Designing a minibinder against a DprA superfamily protein

The target was a DprA superfamily protein from an unclassified Caudoviricetes virus.

Target sequence: MSTVAMFGSARPKPETELYYNTVQAARLLASNGWTIATGGGPGLMEAANVGAKLGCEGSTCSLGYSIYLPFESETNAAVQRDSHHDNFFTRLKQFTDECDAFIALPGGYGTMLEILTVIQLLQVRHMEKKPLILVGNMWHDIMNYASNRMWRDRFISDDEQFFHWNAMTPMDAAERLLRAT

Starting binder: MPKVQGFTKLEKLEKFVKENFGDESVNKEEIESLEPGQSIEEDFNEDYRLLAYRYEEDRYLLFLVKK

Predicted starting complex, target first:
């Protein structure tokens, strides 16, 4: 049983196309036997958890690695099994220990932290090679600029520029993951 | 119109359909009869499909999606 982490913004509303596309991407993965793990929050995390439930039709395939912090939202209603963390570091460890693949949807600093954690573990080989797929032009632009600058100024080597795949949409990412496995 | 229109409440979907599709209607009884965990996917009209999913006791996701 394979588990994919789906990272993403807590902000997109259910009425948006990005939310719908995330539901359908997670649904496709879950209908093909993937378990979906998110941070358990609202927005795209909720969309992924909803899509997982829709795709696995009564099976348990929708996981939350939720964090309890003052002023945080409760775990979204589509999470079927929740692991609760008191801090970001133990939650990041669970993602990287337990997930076989990672999809990063559009998001903010929390999503960037998750992306960079995965990249760092792949760079130093503290984690086996696992797919990391970045969705959308924002992440592509950010990571391309950062990698090129670090490489140009000799802070990373040639073979440290490309730890991830790019996808334009959540569905493209799901399809890429399915083809690779 | 956008390719996807999403709603979390049936009444908002019904209002949108009345305002944008005139004589057409969603099957309100069918959507309301969903148990938690059940979904409907069907043609709404020639150009659109409906996905309605009750993912929890009081939680719905409703989408009109252009074919």
């Amino acid at each position: 049983m394979s588990t994919v982490a789906m990272f993403g913004s807590a902000r997109p509303k259910p009425e948006t196309e990005l939310y719908y596309n995330t539901v359908q991407a997670a649904r496709l993965l879950a209908s093909n036997g993937w378990t979906i793990a998110t941070g358990g929050g609202p927005g795209l995390m909720e969309a992924a958890n909803v899509g997982a439930k829709l795709g696995c039709e009564g099976s348990t395939c929708s996981l939350g690695y939720s964090i309890y912090l003052p002023f945080e939202s409760e775990t979204n209603a589509a999470v079927q099994r929740d692991s609760h963390h008191d801090n970001f570091f133990t939650r990041l460890k669970q993602f990287t220990d337990e997930c076989d693949a990672f999809i990063a949807l559009p998001g903010g600093y929390g999503t960037m932290l998750e992306i960079l954690t995965v990249i760092q573990l792949l760079q130093v080989r503290h984690m086996e090679k696992k797919p990391l797929i970045l969705v959308g032009n924002m992440w592509h632009d950010i990571m391309n600029y950062a990698s090129n600058r670090m490489w140009r100024d000799r802070f990373i080597s040639d073979d440290e520029q490309f730890f991830h795949w790019n996808a334009m949409t959540p569905m493209d990412a799901a399809e890429r993951l399915l083809r690779a496995t | 119109m956008p390719k996807v229109q999403g709603f979390t409440k049936l009444e908002k979907l019904e209002k949108f359909v009345k305002e944008n599709f005139g004589d057409e209607s969603v099957n309100k009884e069918e959507i309301e009869s969903l148990e938690p965990g059940q979904s409907i996917e069907e043609d709404f009209n020639e150009d659109y499909r409906l996905l309605a999913y009750r993912y929890e006791e009081d939680r719905y996701l409703l989408f009109l999606v252009k074919k």

All structures and binding outcomes here are computed predictions that have yet to be checked by experiment.

The first round tried Glu41Gln + Phe63Met, and the design was predicted to bind far worse than the start. The binder's Glu41 had formed a salt bridge with target Arg27, and its Phe63 had rested against target Tyr20. Afterward, the binder could not be placed reliably on the target. Glutamine lacks the charge and methionine the flat ring, so either loss could have mattered.

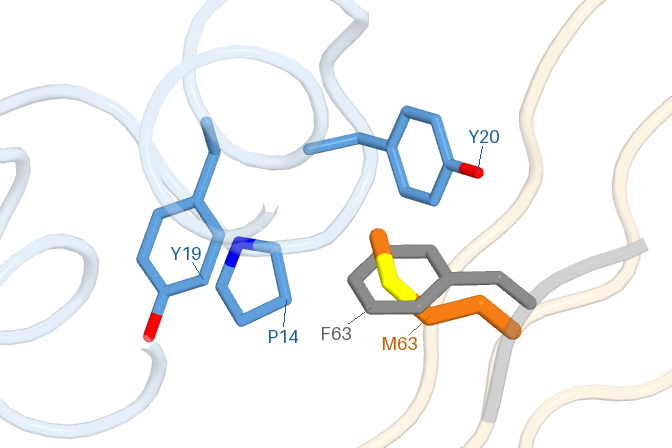
Phe63Met near target Pro14, Tyr19 and Tyr20, with the old side chain gray, the new one orange and target residues blue. Only one of the repeated predictions is pictured each time, with dashes for its possible hydrogen bonds; the description keeps to bonds found in a majority of the models.

Round two, Ile40Leu + Tyr53Phe, ranked better and became the best design so far. Binder position 40 made no consistent contact with the target before or after. On the third strand, Phe53 kept the tyrosine's packing against target Val50, Lys53 and Leu54 but gave up a hydrogen bond to the Leu54 backbone. That bond seemed dispensable, though neither change could be credited separately.

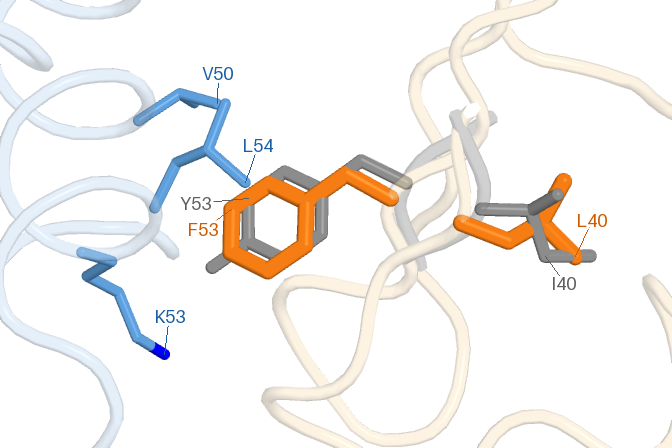
Ile40Leu + Tyr53Phe, with target Val50, Lys53 and Leu54.

With Leu51Gly + Val65Tyr, round three was predicted to bind far worse, and no convincing complex emerged. The binder's Leu51 had only grazed target Tyr20, Gln24, Arg27 and Leu54, while its Val65 had packed against Tyr20. Glycine tends to destabilize a strand and tyrosine needs much more room than valine, so either could have been responsible.

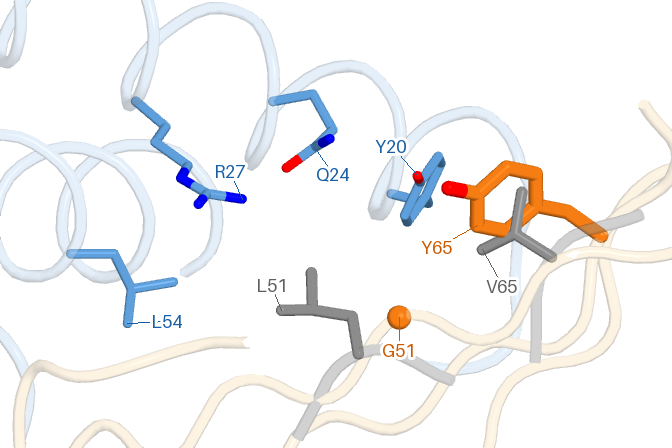
Leu51Gly + Val65Tyr, with target Tyr20, Gln24, Arg27 and Leu54.

Round four made the single change Glu41Ala and ranked far worse. Alanine cannot form the salt bridge from the binder's second strand to target Arg27, and the binder lost its well-defined position. With nothing else altered, this suggested that the charge pair was an anchor for the interface.

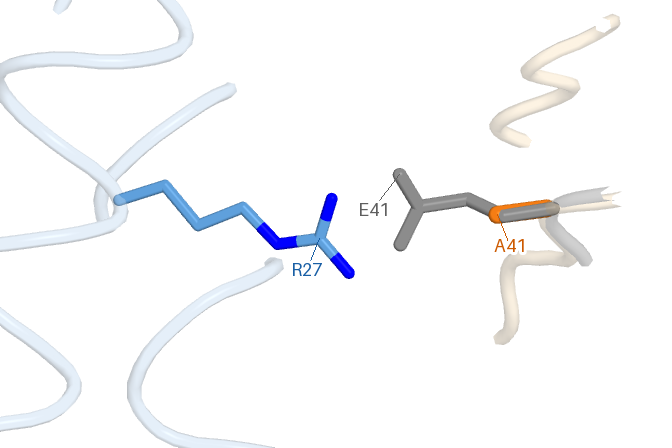
Glu41Ala, with target Arg27.

Gly6Ala + Glu41Asp, in round five, was predicted to bind far worse, again without a dependable pose. The binder's Gly6 had lain at the edge of contact with target Pro14 and Glu15. Aspartate kept the negative charge at position 41 but is one carbon shorter, perhaps too short to reach target Arg27 well. The added methyl group at position 6 could also have interfered.

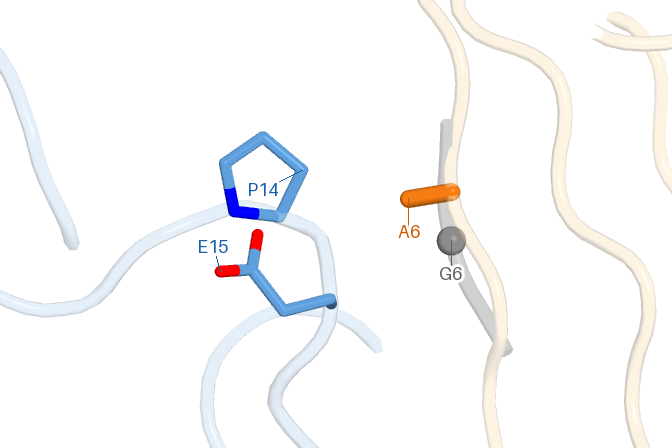
Gly6Ala, with target Pro14 and Glu15.

In round six, Tyr55Leu ranked better and was carried forward. The binder's tyrosine had packed against target Val50, Ala77 and Ala78, with a hydrogen bond from its backbone to target Lys53. Leucine kept the contacts with the alanines, lost those with Val50 and Lys53, and packed against target Glu46.

The neighbors shifted too. Binder Arg59 left target Ala77 and formed a salt bridge with Glu46, while binder Glu56 lost its salt bridge with target Lys53. The smaller nonpolar side chain may have let this end of the sheet settle into a more favorable position.

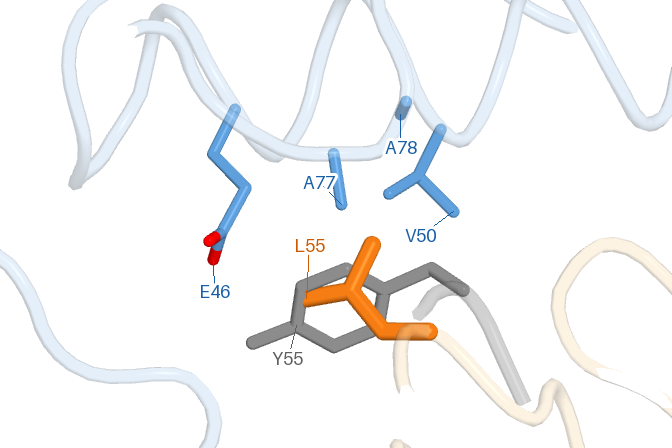
Tyr55Leu, with the old binder laid onto the new pose beside target Glu46, Val50, Ala77 and Ala78.

Round seven introduced Gly37Glu + Phe63Val, which ranked far worse. The binder's Gly37 had just brushed target Lys53, and its Phe63 had lain against target Tyr19 and Tyr20. The new binding arrangement was too uncertain to interpret. Valine probably could not cover the tyrosines as a ring did, although replacing a flexible glycine might also have strained the binder.

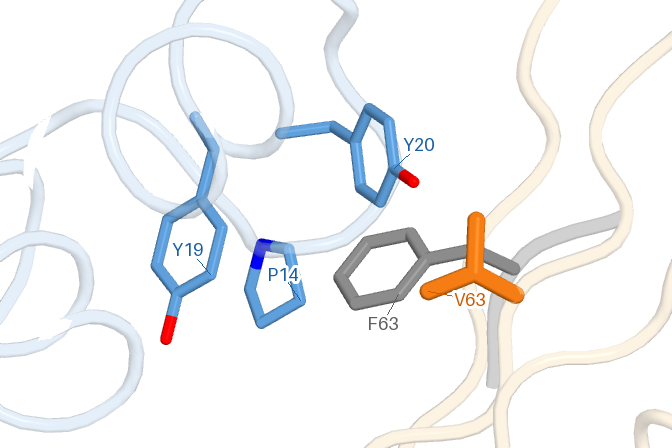
Phe63Val, with target Pro14, Tyr19 and Tyr20.

Predicted binding was far worse for Leu51Phe + Arg59Gln in round eight. The binder's Phe51 packed against target Tyr20 and Leu54, which leucine had hardly reached, and its Phe63 gained contact with target Pro14. However, Gln59 made no lasting contact in place of arginine's salt bridge, and binder Leu55 also came away from target Glu46. Losing the hold on Glu46 may have outweighed the new packing, or the larger ring may have displaced the sheet.

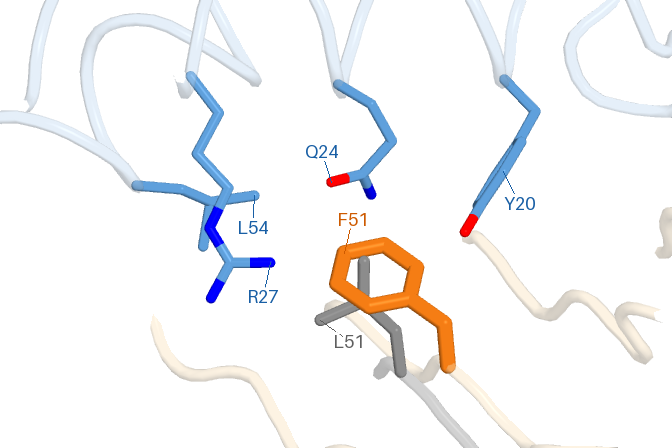
Leu51Phe, with target Tyr20, Gln24, Arg27 and Leu54.

Round nine paired Lys3Asn + Phe63Asp and ranked far worse. Binder position 3 lost its faint contact with target Glu17, and Asp63 still touched target Tyr20 but no longer Tyr19. Binder Thr8, Gly37 and Leu51 picked up contacts, while its Val4 left target Glu17 and its Leu55 left target Ala77 and Ala78. A small charged group against an aromatic surface was the likelier problem, since burying a charge without a partner is costly.

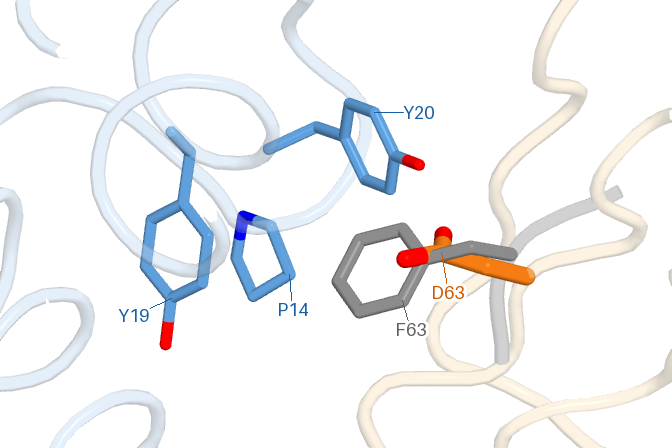
Phe63Asp, with target Pro14, Tyr19 and Tyr20.

Phe53Trp, the change in round ten, was predicted to bind far worse. Phenylalanine had packed against target Val50 and Leu54, whereas tryptophan retained only Leu54. Binder Leu55 also lost its contacts with target Glu46, Ala77 and Ala78. The double ring was probably too bulky to sit against this helix without lifting the neighboring part of the strand.

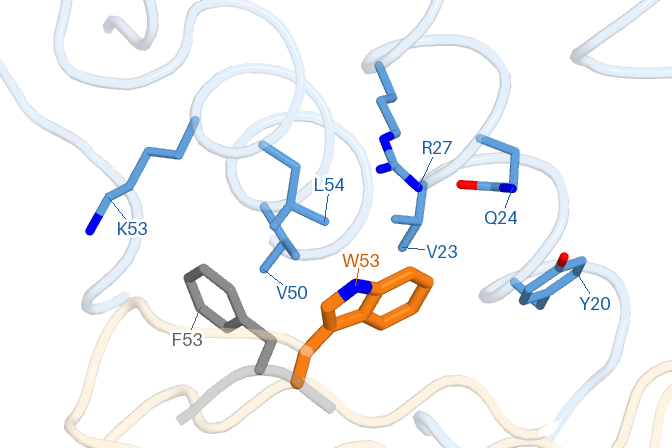
Phe53Trp, with nearby target residues including Val50, Lys53 and Leu54.

Round eleven tried Phe63Tyr, which ranked about the same and was not kept. The binder's ring stayed against target Tyr20, losing contact with Tyr19 but gaining a hydrogen bond to the backbone of target Pro14. Binder Thr8 also gained packing against target Glu15. These exchanges appeared to balance, suggesting that either ring suited the site.

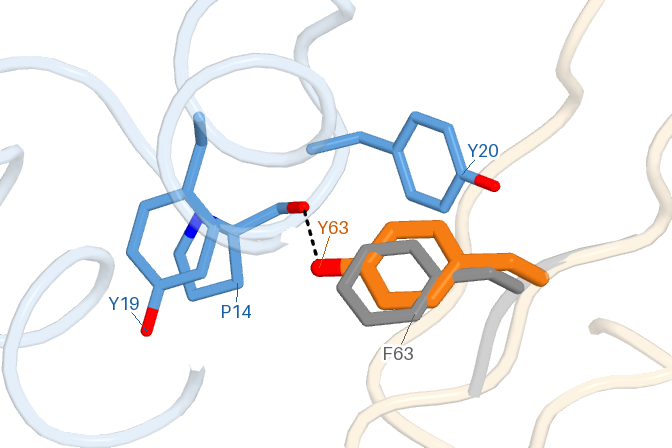
Phe63Tyr, with target Pro14, Tyr19 and Tyr20.

Lys3Gln left the ranking essentially unchanged in round twelve, and the best design so far stayed in place. Both side chains, in a loop near the binder's N terminus, only skimmed target Glu17. The positive charge apparently contributed little at such a marginal contact.

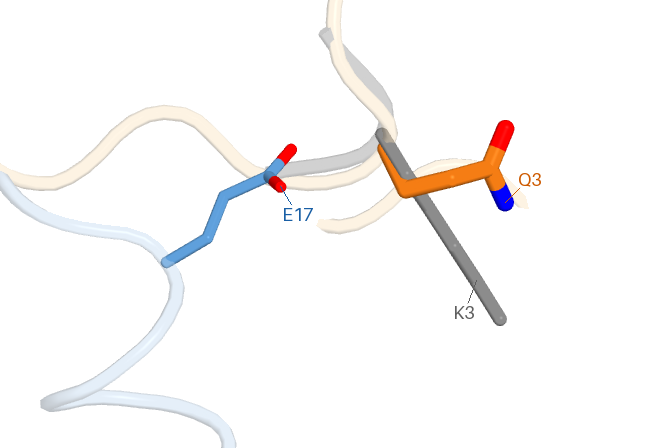
Lys3Gln, with target Glu17.

In round thirteen, Leu55Lys was predicted to bind far worse. Lysine kept the packing against target Glu46 and added a salt bridge to it, but lost leucine's contacts with target Ala77 and Ala78. Meanwhile, binder Arg59 lost its own salt bridge to Glu46. The new charge pair thus seemed merely to replace an existing one, at the cost of nonpolar packing.

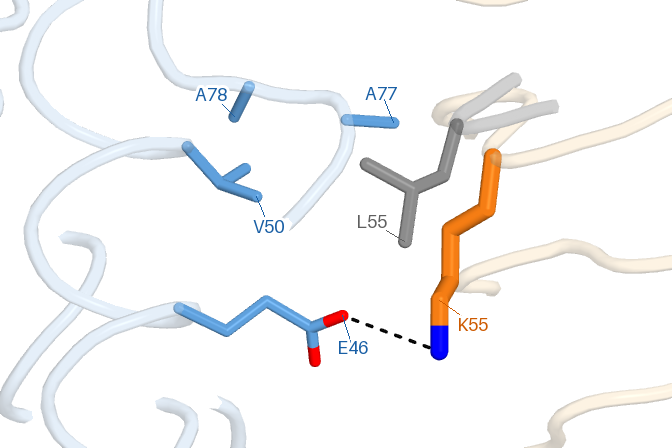
Leu55Lys, with target Glu46, Val50, Ala77 and Ala78.

Round fourteen, Glu41Gln + Leu61Met, ranked far worse and yielded no trustworthy complex. The binder's Leu61 had nestled against target Pro14, Tyr19 and Val50. Because the salt bridge to target Arg27 was removed at the same time, and removing it with alanine had been damaging by itself, the result said little about methionine at position 61.

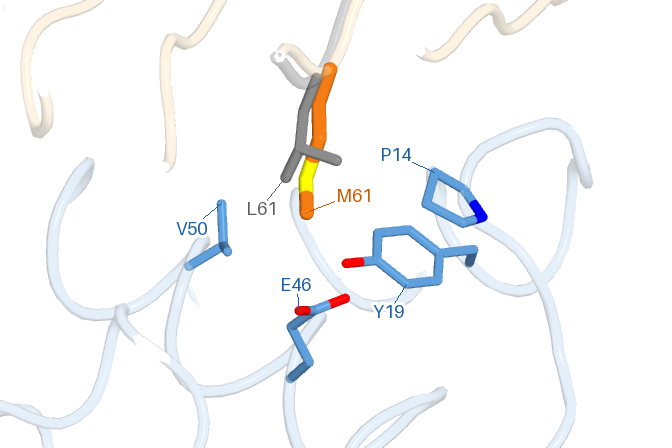
Leu61Met, with target Pro14, Tyr19, Glu46 and Val50.

For Ser39Gly + Phe63Met, round fifteen, binding was predicted to be far worse. Binder position 39 stayed in only slight contact with target Leu54, and Met63 reached target Tyr20 but not Tyr19. Binder Leu51 gained packing against Leu54, while its Leu55 slipped off target Ala77 and Ala78. A flexible methionine may have supported the interface less well than a ring, or glycine may have loosened the second strand.

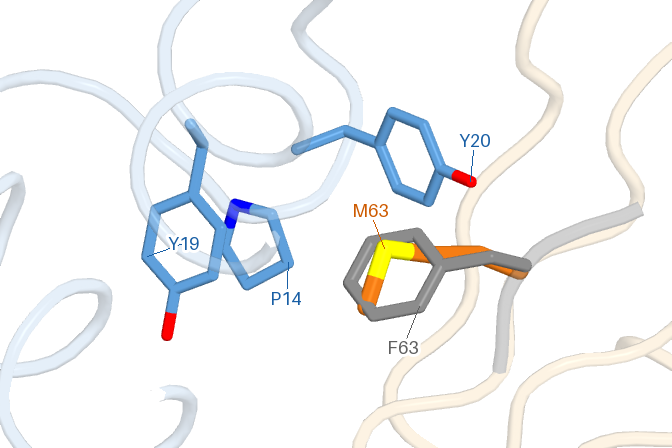
Phe63Met, with target Pro14, Tyr19 and Tyr20.

Round sixteen brought Phe53Tyr + Tyr60Val, which ranked better and was kept. The restored binder Tyr53 packed against target Lys53 as well as Val50 and Leu54, without recovering its original hydrogen bond. Binder position 60 had no persistent target contact with either side chain. Valine favors strands and might have helped indirectly, but the contacts did not settle the cause. Since swaps in both directions at position 53 accompanied gains, neither ring was shown to be superior.

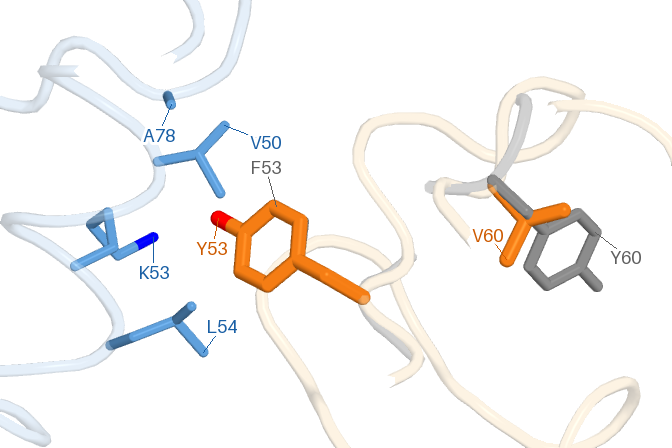
Phe53Tyr + Tyr60Val, with target Val50, Lys53, Leu54 and Ala78.

That design was the best overall. It ranked far better than the start, had a confidently predicted interface, and carried the net changes Ile40Leu + Tyr55Leu + Tyr60Val.

Final binder: MPKVQGFTKLEKLEKFVKENFGDESVNKEEIESLEPGQSLEEDFNEDYRLLAYRLEEDRVLLFLVKK

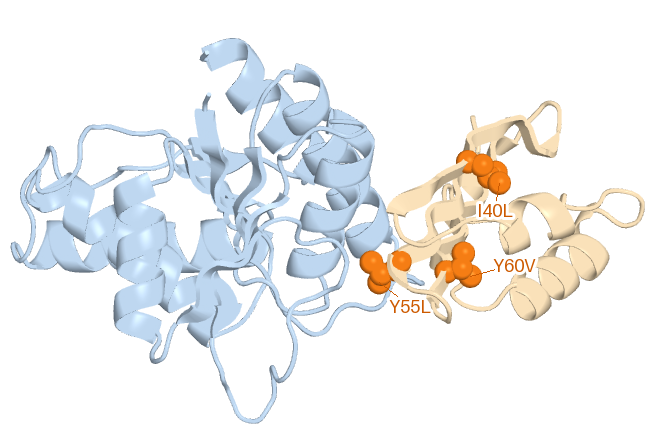
The final complex, with the target pale blue, the binder pale orange and side chains that differ from the start shown as orange spheres.

For this target, the predictions favored a largely nonpolar sheet face supported by salt bridges. They favored glutamate at binder position 41, opposite target Arg27, and arginine at 59, opposite target Glu46, although the arginine was never tested separately. Position 53 suited phenylalanine or tyrosine against target Val50, Lys53 and Leu54, and position 63 suited the same rings against target Tyr20. Leucine was preferred at 55, beside target Glu46, Ala77 and Ala78. Binder Leu61 covered target Pro14, Tyr19 and Val50, while binder Val4 and Val65 added packing around target Tyr20, though their individual importance was not established.

The predictions argued against removing the charge at binder position 41, placing tryptophan at 53, or putting lysine at 55. With less certainty, because other changes came along, they also disfavored shortening Glu41, replacing the ring at 63 with a nonaromatic side chain, and introducing glycine into the strands.